Side-chain changes in a nanobody against a sugar phosphate isomerase/epimerase

Target, a sugar phosphate isomerase/epimerase from Halobacteria: MHTAIQLYTIRALERPLPELLEAVADTSLDGVEFAGLEGSDPAEVAATLERTGLEAVAAHAQREELEEDAEALTQTYATLGCDRIVLSWLDPEAFATHEAVEATADLLAGLGERVADAGGSFAYHNHDQEFTTLESGRDAFDVLFEHLEGEPVDIQLDAGWAVAAGRDPTALLERYGDRIDLLHLKDVDGDEPCGLGDGDLPLEACVDAARAADVEWLIYEYDNPADPAGALERDSAVMASLLE

Starting nanobody, numbered sequentially along its chain: QVQLVESGGGPVEAGGSLRLSCAASGRLFRYYFLAWFRQAPGKEREFLSVLNWGGSSTSIADSVKGRFTMSRDPAKITVYLQMNGLKPEDTAVYYCAAVEFPRSSRYYDADAYDDWGQGTQVTVSS

Folding the sequences together gives this model.
């Protein structure tokens, strides 16, 4: 397994993306996950990745970006050596009923096919709304991925949001592990993001379950640290210690 | 953290229309959500609509679906609430609120929002 950071974690440094990459390169992390390019020149970003040796693991995208031009988006990230595109958000209405979940499955399958046709791979990233209990008594998450069986849609499991929803991330890794290459390690205290080890996430159990599931990347995210630079330094060291 | 300033409220006759604006100052990052709430006298704040700043998708409360529409202008860092077919029961103080996502499906809940405008009064006469 390798370690990365979701760059949204350090957005409040308000630095150009190449400078954020240099900050990550000073840690033990092996790669980064993008939250958009934020107006940076892709060629400059690519040069910085090459110089630092950081891997471009995946990119979060919004639904609207993918609907507008999934091919162009995929091709842009391909110039960075990034072939994994992740849809990061769908509204709670997408998971409110069995009918809504079926429509969501159709949407995701279509986006996954478009990304695959452009040479990439596609995953969906959960928050807590995917764990809505449907009228049948089943979680919307389970019904969704049942409908997506055989479709080009992988799971990026956010373990912190699963905990915030009252779900066991180790059970999810056991159940869905063959569809999970990317795991977000996000710690939460209740439903509030926090630094790794400060919350309710069973960190060691999640890493053991991820290893057993052949997860390729552990991706650190902390949504709103008061000290982004300090969080990067501290939690990158926690990430490294979890692998040893 | 962002500062939010609502405008466009005022008196309007029943059946009329108003367009509210909420201008944001400060950096709106990719996963900001902006919402409209209203509070009638003696009532709790009521969710009306929410928009993902990094995208174009919106959600709107059933109570106003078909009459109210939310939109944005990225160049002006502004969101709008277009209100049509106004009724006396729409009389309230209308608030703009903001929070960063991907935090939670709680975006219907006023307590999920970190930044609030001071509100703009809408008064619908019969």
């Amino acid at each position: 397994m390798h370690t990365a950071i979701q760059l949204y974690t350090i957005r409040a440094l308000e630095r150009p993306l190449p400078e954020l990459l240099e900050a990550v390169a000073d840690t033990s992390l092996d790669g980064v996950e993008f939250a958009g390019l934020e107006g940076s020149d892709p060629a400059e970003v690519a040069a910085t990745l090459e110089r630092t040796g950081l891997e471009a693991v995946a990119a979060h995208a919004q639904r609207e970006e993918l609907e507008e031009d999934a091919e162009a988006l995929t091709q842009t990230y391909a110039t960075l050596g990034c072939d994994r595109i992740v849809l990061s958000w769908l509204d709670p209405e997408a998971f409110a009923t069995h009918e809504a979940v079926e429509a969501t499955a159709d949407l995701l399958a279509g986006l996954g096919e478009r990304v695959a046709d452009a040479g990439g791979s596609f995953a969906y990233h959960n928050h807590d709304q995917e764990f809505t209990t449907l009228e049948s008594g089943r979680d919307a998450f389970d019904v969704l991925f049942e409908h997506l069986e055989g479709e080009p849609v992988d799971i990026q499991l956010d373990a912190g949001w699963a905990v915030a929803a009252g779900r066991d991330p180790t059970a999810l890794l056991e159940r869905y592990g063959d569809r999970i290459d990317l795991l977000h390690l996000k710690d939460v205290d209740g439903d509030e993001p926090c630094g790794l080890g400060d919350g309710d996430l069973p960190l060691e159990a999640c890493v053991d379950a991820a290893r057993a599931a052949d997860v390729e990347w552990l991706i650190y995210e902390y949504d709103n640290p008061a000290d982004p630079a300090g969080a990067l330094e501290r939690d990158s060291a926690v990430m490294a210690s979890l692998l040893e | 953290q962002v500062q939010l300033v609502e405008s466009g409220g005022g008196p309007v006759e029943a059946g009329g229309s108003l367009r509210l604006s909420c201008a944001a100052s400060g950096r709106l990052f990719r996963y900001y959500f902006l919402a409209w709430f209203r509070q009638a006298p003696g009532k709790e704040r009521e969710f009306l609509s929410v928009l993902n700043w990094g995208g174009s998708s919106t959600s709107i409360a059933d109570s106003v679906k078909g009459r109210f529409t939310m939109s944005r202008d990225p160049a002006k860092i502004t969101v709008y609430l277009q209100m049509n077919g106004l009724k006396p029961e729409d009389t309230a103080v209308y608030y703009c609120a903001a929070v960063e996502f991907p935090r939670s499906s709680r975006y219907y809940d006023a307590d999920a929002y970190d930044d609030w405008g001071q509100g703009t009064q809408v008064t619908v006469s019969s």

All structures and binding outcomes here are computed predictions, and none has been checked by experiment.

1. The first candidate, p.Ser59Asp/p.Ser105Phe, is predicted to be strongly deleterious relative to the starting nanobody, which remains the template for further changes. In the template, Ser59 in CDR2 hydrogen-bonds to target Asp91 and Glu93, and Ser105 in CDR3 to target Asp128. The candidate yields no reliable binding orientation. Aspartate may be repelled by the acids, and phenylalanine lacks serine's hydroxyl, but either change could be responsible.

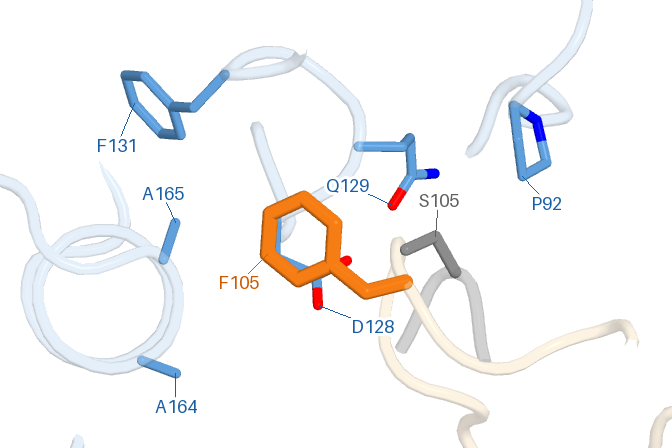
The p.Ser105Phe change, overlaid on the template's pose near target Asp128 and Gln129, with the old side chain gray, the new one orange and target residues blue. The close-ups each come from a single predicted structure, whose polar contacts are dashed; some don't hold up in repeat predictions, and the text doesn't count them.

2. The CDR2 change p.Gly55His is predicted to be neutral and is not kept. Glycine only grazes target Gln62 and Glu64, whereas histidine packs against both and hydrogen-bonds to Gln62. Losses elsewhere may offset this, including the nanobody's Ser56 backbone bond to target Glu64 and its Arg106 salt bridge to target Asp191.

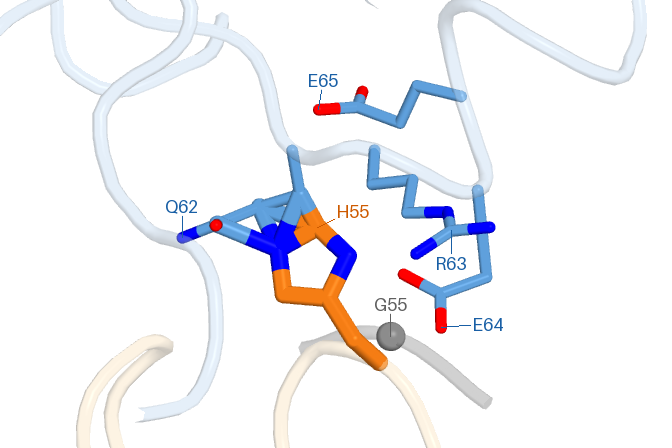
The p.Gly55His change beside target Gln62 and Glu64.

3. In CDR3, p.Phe101Leu/p.Ser104Gly is predicted to be strongly beneficial and becomes the template. Phe101 hardly reaches target Tyr8, while leucine packs against both Tyr8 and Asp223. Ser104 makes only glancing contacts, but glycine forms backbone hydrogen bonds to target Asp128 and Gln129. Smaller residues may let the loop settle closer, although their separate contributions are unknown.

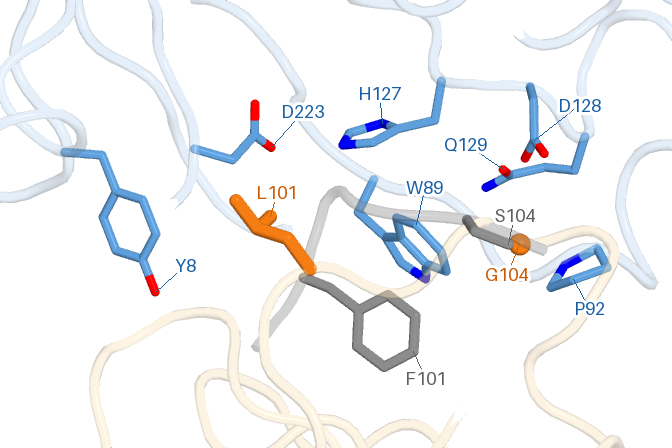
The p.Phe101Leu/p.Ser104Gly changes with target Tyr8, Asp128, Gln129 and Asp223.

4. The candidate p.Ser57His is predicted to be strongly deleterious and is discarded. This CDR2 serine hydrogen-bonds to target Asp91 and, through a backbone bond, to Glu64; histidine merely rests against Asp91. The nanobody's Ser59 and Ser105 also lose bonds to target Glu93 and Asp128, respectively. A compact hydroxyl appears to suit this acidic spot better than a ring.

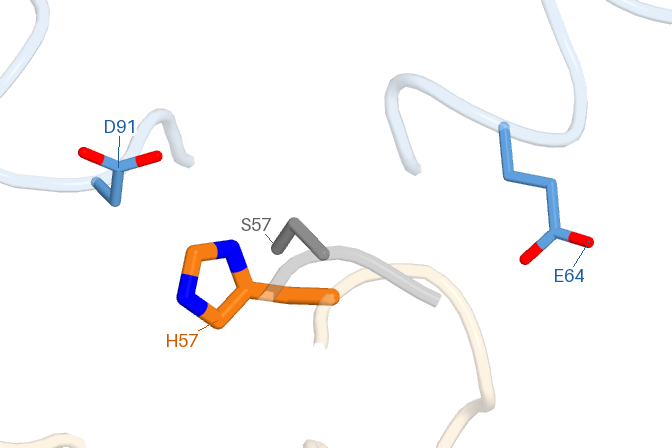
The p.Ser57His change near target Glu64 and Asp91.

5. Combining p.Phe33Val/p.Ser59Tyr/p.Pro102Val is predicted to be strongly deleterious, so the template stands. In the template, Phe33 in CDR1 packs against target Trp89, Pro102 in CDR3 brushes the same ring, and Ser59 bonds to target Glu93. The candidate cannot be placed with confidence. Reduced cover for Trp89, crowding at position 59 and loss of proline's rigidity are all possible causes.

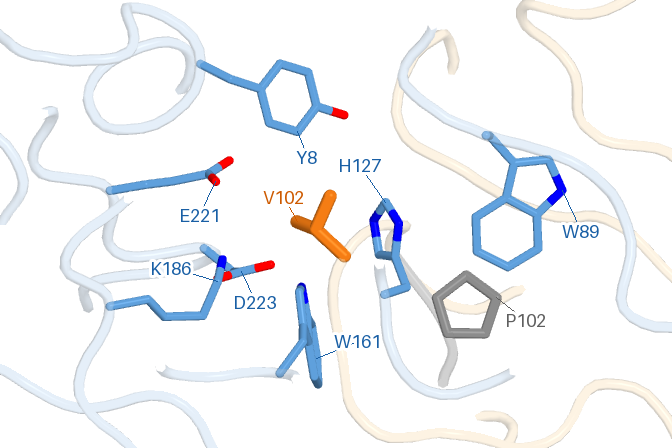
The p.Pro102Val change, overlaid on the template's pose near target Tyr8, Trp89 and Trp161.

6. A benefit is predicted for p.Tyr107Ile in CDR3, which is carried forward. Tyrosine packs against target Trp89, Asp91 and Pro92 and hydrogen-bonds to Glu93. Isoleucine keeps only the Trp89 and Pro92 contacts, while nanobody Ser59 regains a bond to target Asp91. A branched hydrocarbon seems sufficient for these two nonpolar rings, and may leave more room for polar contacts nearby.

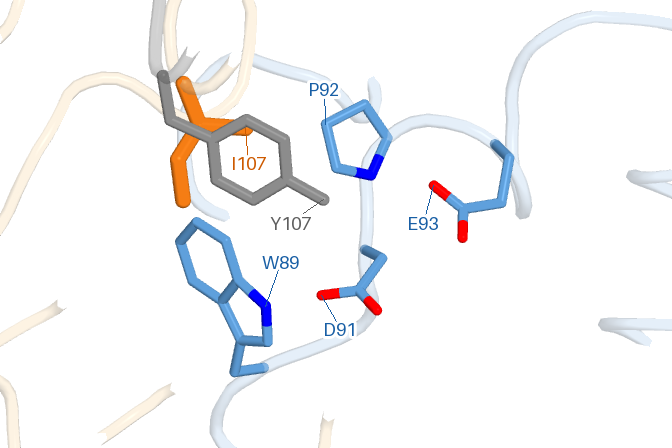
The p.Tyr107Ile change with target Trp89, Asp91, Pro92 and Glu93.

7. On this template, p.Pro102Phe is predicted to be strongly deleterious and is not adopted. Proline lies at the edge of target Trp89 and Trp161, whereas phenylalanine packs against Tyr8, Trp161 and Asp223. However, nanobody Leu101 loses its hold on target Tyr8 and Asp223, and nanobody Arg103 loses a bond to the backbone of target Ala164. In this pose, the ring appears to gain contacts at its neighbors' expense.

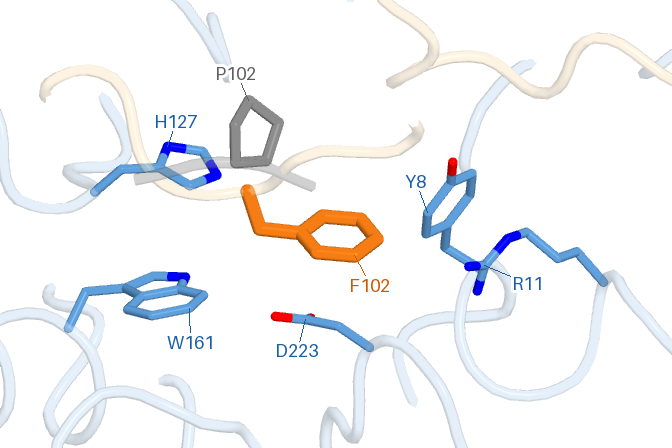
The p.Pro102Phe change with target Tyr8, Trp161 and Asp223.

8. The pair p.Tyr31Phe/p.Pro102Phe is predicted to be strongly deleterious, leaving the template unchanged. Tyr31 in CDR1 hydrogen-bonds to target Ser88 and makes a backbone bond to Tyr8. Phenylalanine makes neither, though it packs against Tyr8 and Ala35, and nanobody Phe102 now reaches only Tyr8. Since p.Pro102Phe alone already fares poorly, the cost of removing the Tyr31 hydroxyl is uncertain.

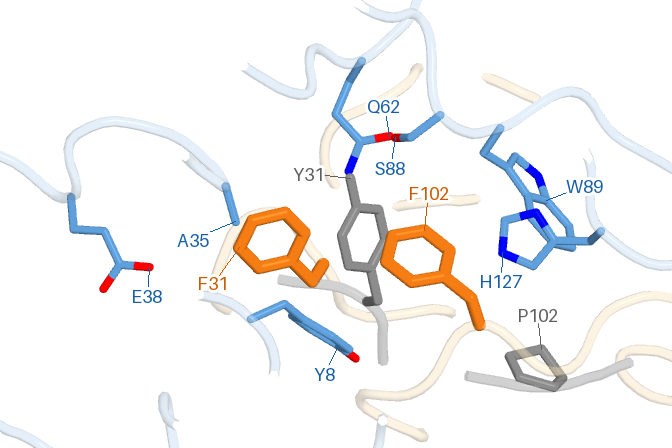
The p.Tyr31Phe/p.Pro102Phe changes with target Tyr8, Ala35 and Ser88.

9. The candidate p.Phe29Leu/p.Val99Ile/p.Pro102Phe is predicted to be beneficial and becomes the template. Phe29 in CDR1 packs against target Tyr8, Arg11 and Glu14, but leucine makes no persistent contact, nor does either residue at position 99 in CDR3. The pose shifts, and nanobody Phe102 now nestles among target Tyr8, Trp161, Pro193, Asp223 and Asn224. Nanobody Leu28 gains packing on target Ala12 and Glu14, while Arg30 trades a salt bridge to target Glu65 for one to Glu38. Because p.Pro102Phe alone is unfavorable, one or both companion changes probably allow a pose that accommodates the ring.

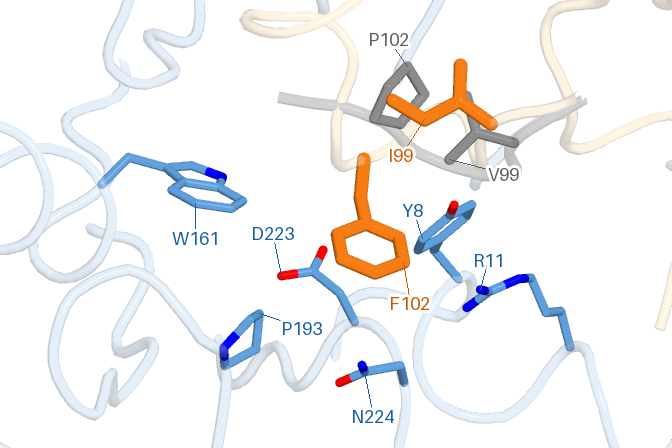
The p.Val99Ile/p.Pro102Phe changes, with the old nanobody overlaid on the new pose, near target Tyr8, Trp161, Pro193, Asp223 and Asn224.

10. With p.Phe102Asn/p.Gly104Leu, the predicted effect is strongly deleterious, and neither change is kept. Asparagine retains packing on target Tyr8 and Asp223 and adds a backbone bond to Tyr8, but gives up Trp161, Pro193 and Asn224. Leucine packs against target Trp89, which Gly104 only skims in the shifted pose. Lost aromatic packing or a crowded CDR3 could each explain the result.

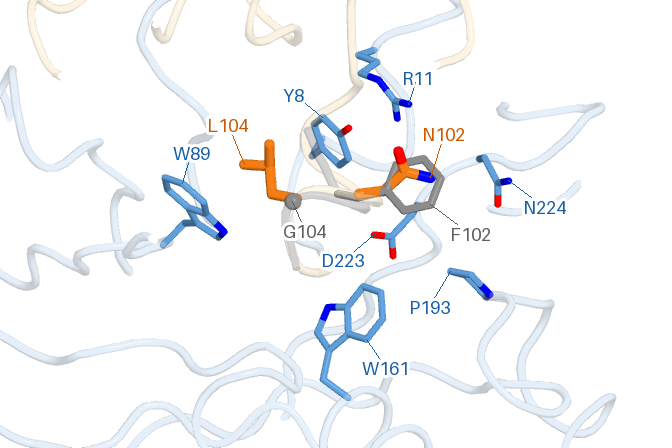
The p.Phe102Asn/p.Gly104Leu changes with target Tyr8, Trp89, Trp161 and Asp223.

11. The changes p.Gly55Asn/p.Tyr108Gly are predicted to be strongly deleterious and are set aside. Asparagine adds hydrogen bonds to target Gln62 and Glu64 where glycine has almost no contact. Tyr108 in CDR3, however, bonds to target Asp91 and lies across Asp91, Pro92 and Glu93, all of which glycine forfeits. Losing the tyrosine is the likelier cause, since position 55 tolerates histidine in an earlier template.

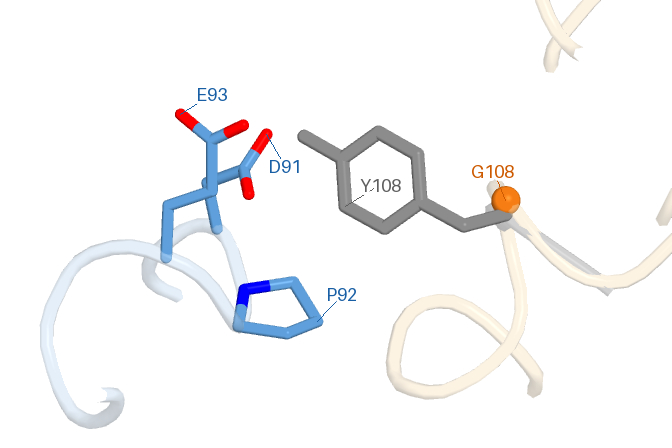
The p.Tyr108Gly change beside target Asp91, Pro92 and Glu93.

12. The template also stays in place after p.Tyr31Gly/p.Phe33Leu/p.Phe102Tyr, which is predicted to be strongly deleterious. Tyr31 now packs against target Tyr8 and Arg11 and bonds to Glu38; glycine leaves only a faint contact with Tyr8. Leu33 still packs on target Trp89, and Tyr102 keeps phenylalanine's partners while adding a bond to target Asn224. The contacts point to position 31, although the changes are not tested separately.

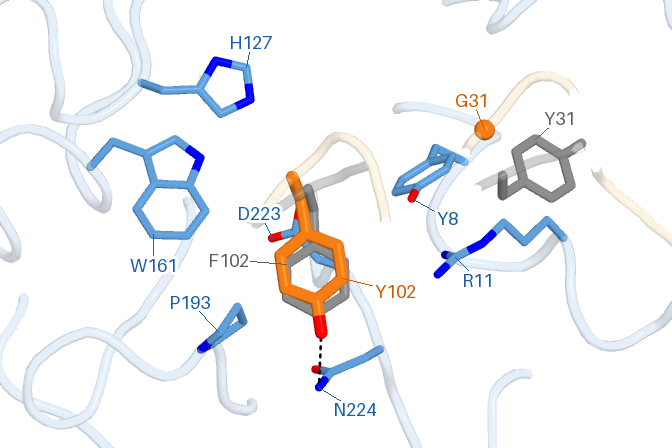
The p.Tyr31Gly/p.Phe102Tyr changes with target Tyr8, Arg11, Trp161 and Asn224.

13. A strongly deleterious effect is predicted for p.Phe102His/p.Ser105Gln, which is dropped. It replaces both the ring lying against target Tyr8 and Trp161 and the serine that bonds to target Asp128 and packs on Gln129. No dependable pose emerges. Histidine may be too polar for its site, or glutamine too long for the serine's place.

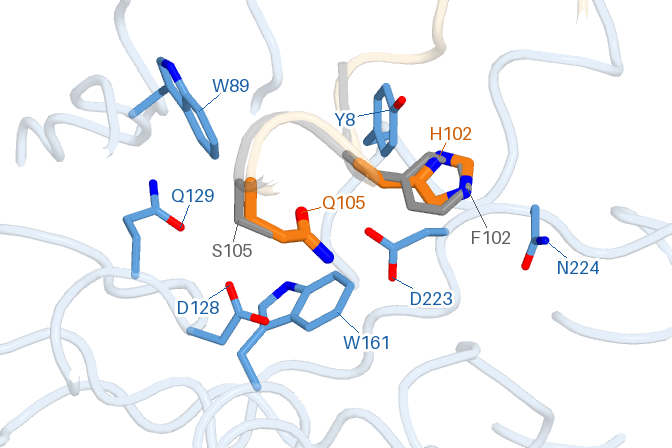
The p.Phe102His/p.Ser105Gln changes near target Tyr8, Asp128, Gln129 and Trp161.

14. The candidate p.Leu28Ile/p.Ser105Gly is predicted to be deleterious, though less severely, and is not retained. Isoleucine in CDR1 loses leucine's packing on target Ala12 and Glu14, perhaps because it branches closer to the backbone. Glycine loses serine's bond to target Asp128 and only brushes the surrounding residues. Either loss may contribute.

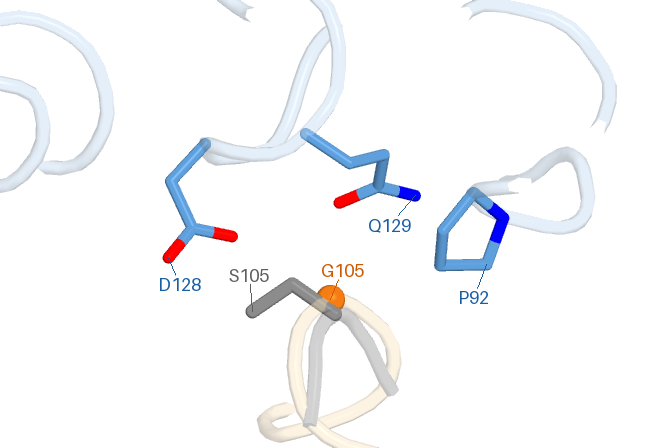
The p.Ser105Gly change near target Pro92, Asp128 and Gln129.

15. In CDR2, p.Ser56Ala is predicted to be neutral, and the template keeps its serine. The backbone bond to target Glu64 gives way to a slight contact, but neighboring nanobody Ser57 gains a bond to the same glutamate, which may compensate.

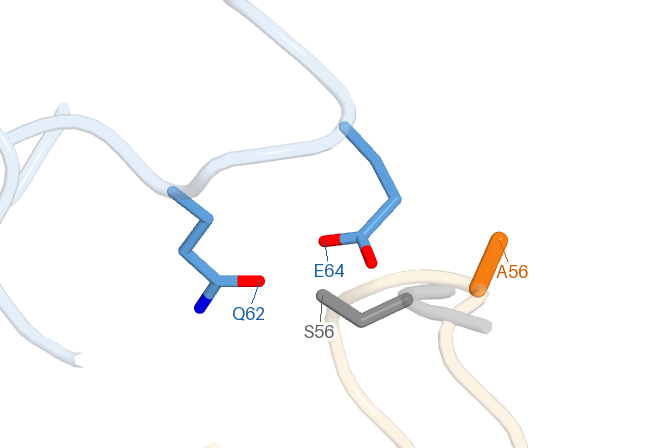
The p.Ser56Ala change beside target Gln62 and Glu64.

The best design overall is candidate 9, carrying p.Phe29Leu/p.Val99Ile/p.Phe101Leu/p.Pro102Phe/p.Ser104Gly/p.Tyr107Ile. Its interface is modeled with confidence, and together these changes are predicted to be strongly beneficial relative to the start.

Final nanobody: QVQLVESGGGPVEAGGSLRLSCAASGRLLRYYFLAWFRQAPGKEREFLSVLNWGGSSTSIADSVKGRFTMSRDPAKITVYLQMNGLKPEDTAVYYCAAIELFRGSRIYDADAYDDWGQGTQVTVSS

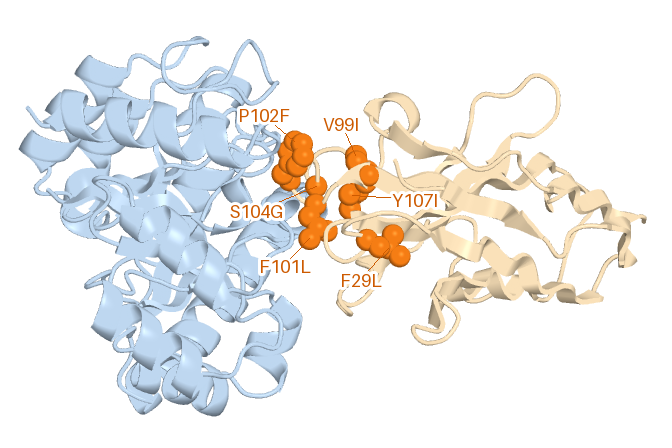
The final complex, with the target pale blue, the nanobody pale orange and side chains that differ from the start as orange spheres.

The predictions favor a binder that covers this target's exposed rings while supplying polar partners for its many acids. In CDR3, they favor Phe102 against target Tyr8, Trp161 and Pro193, but only alongside the Leu29 and Ile99 pair. Leu101 and Gly104 are favored together, as is compact, nonpolar Ile107 against target Trp89 and Pro92. Nanobody Phe33 also covers Trp89, and Leu28 packs on target Ala12 and Glu14. Tyrosines at nanobody positions 31 and 108 combine packing with hydrogen bonds to target Glu38 and Asp91, respectively.

Small hydroxyl side chains appear best at nanobody positions 57, 59 and 105, near the target's acids. Nanobody Arg27, Arg30, Arg103 and Arg106 pair with target Glu14, Glu38, Glu192 and Asp191, and nanobody Glu100 with target Arg11, although none of these is varied. Positions 55 and 56 show some tolerance. The predictions argue against histidine at 57 and, less directly because the evidence comes from combined changes, against glycine at 31 or 108, smaller polar residues at 102, and replacement of Ser59 or Ser105. They also discourage adding a contact that displaces those its neighbors already make.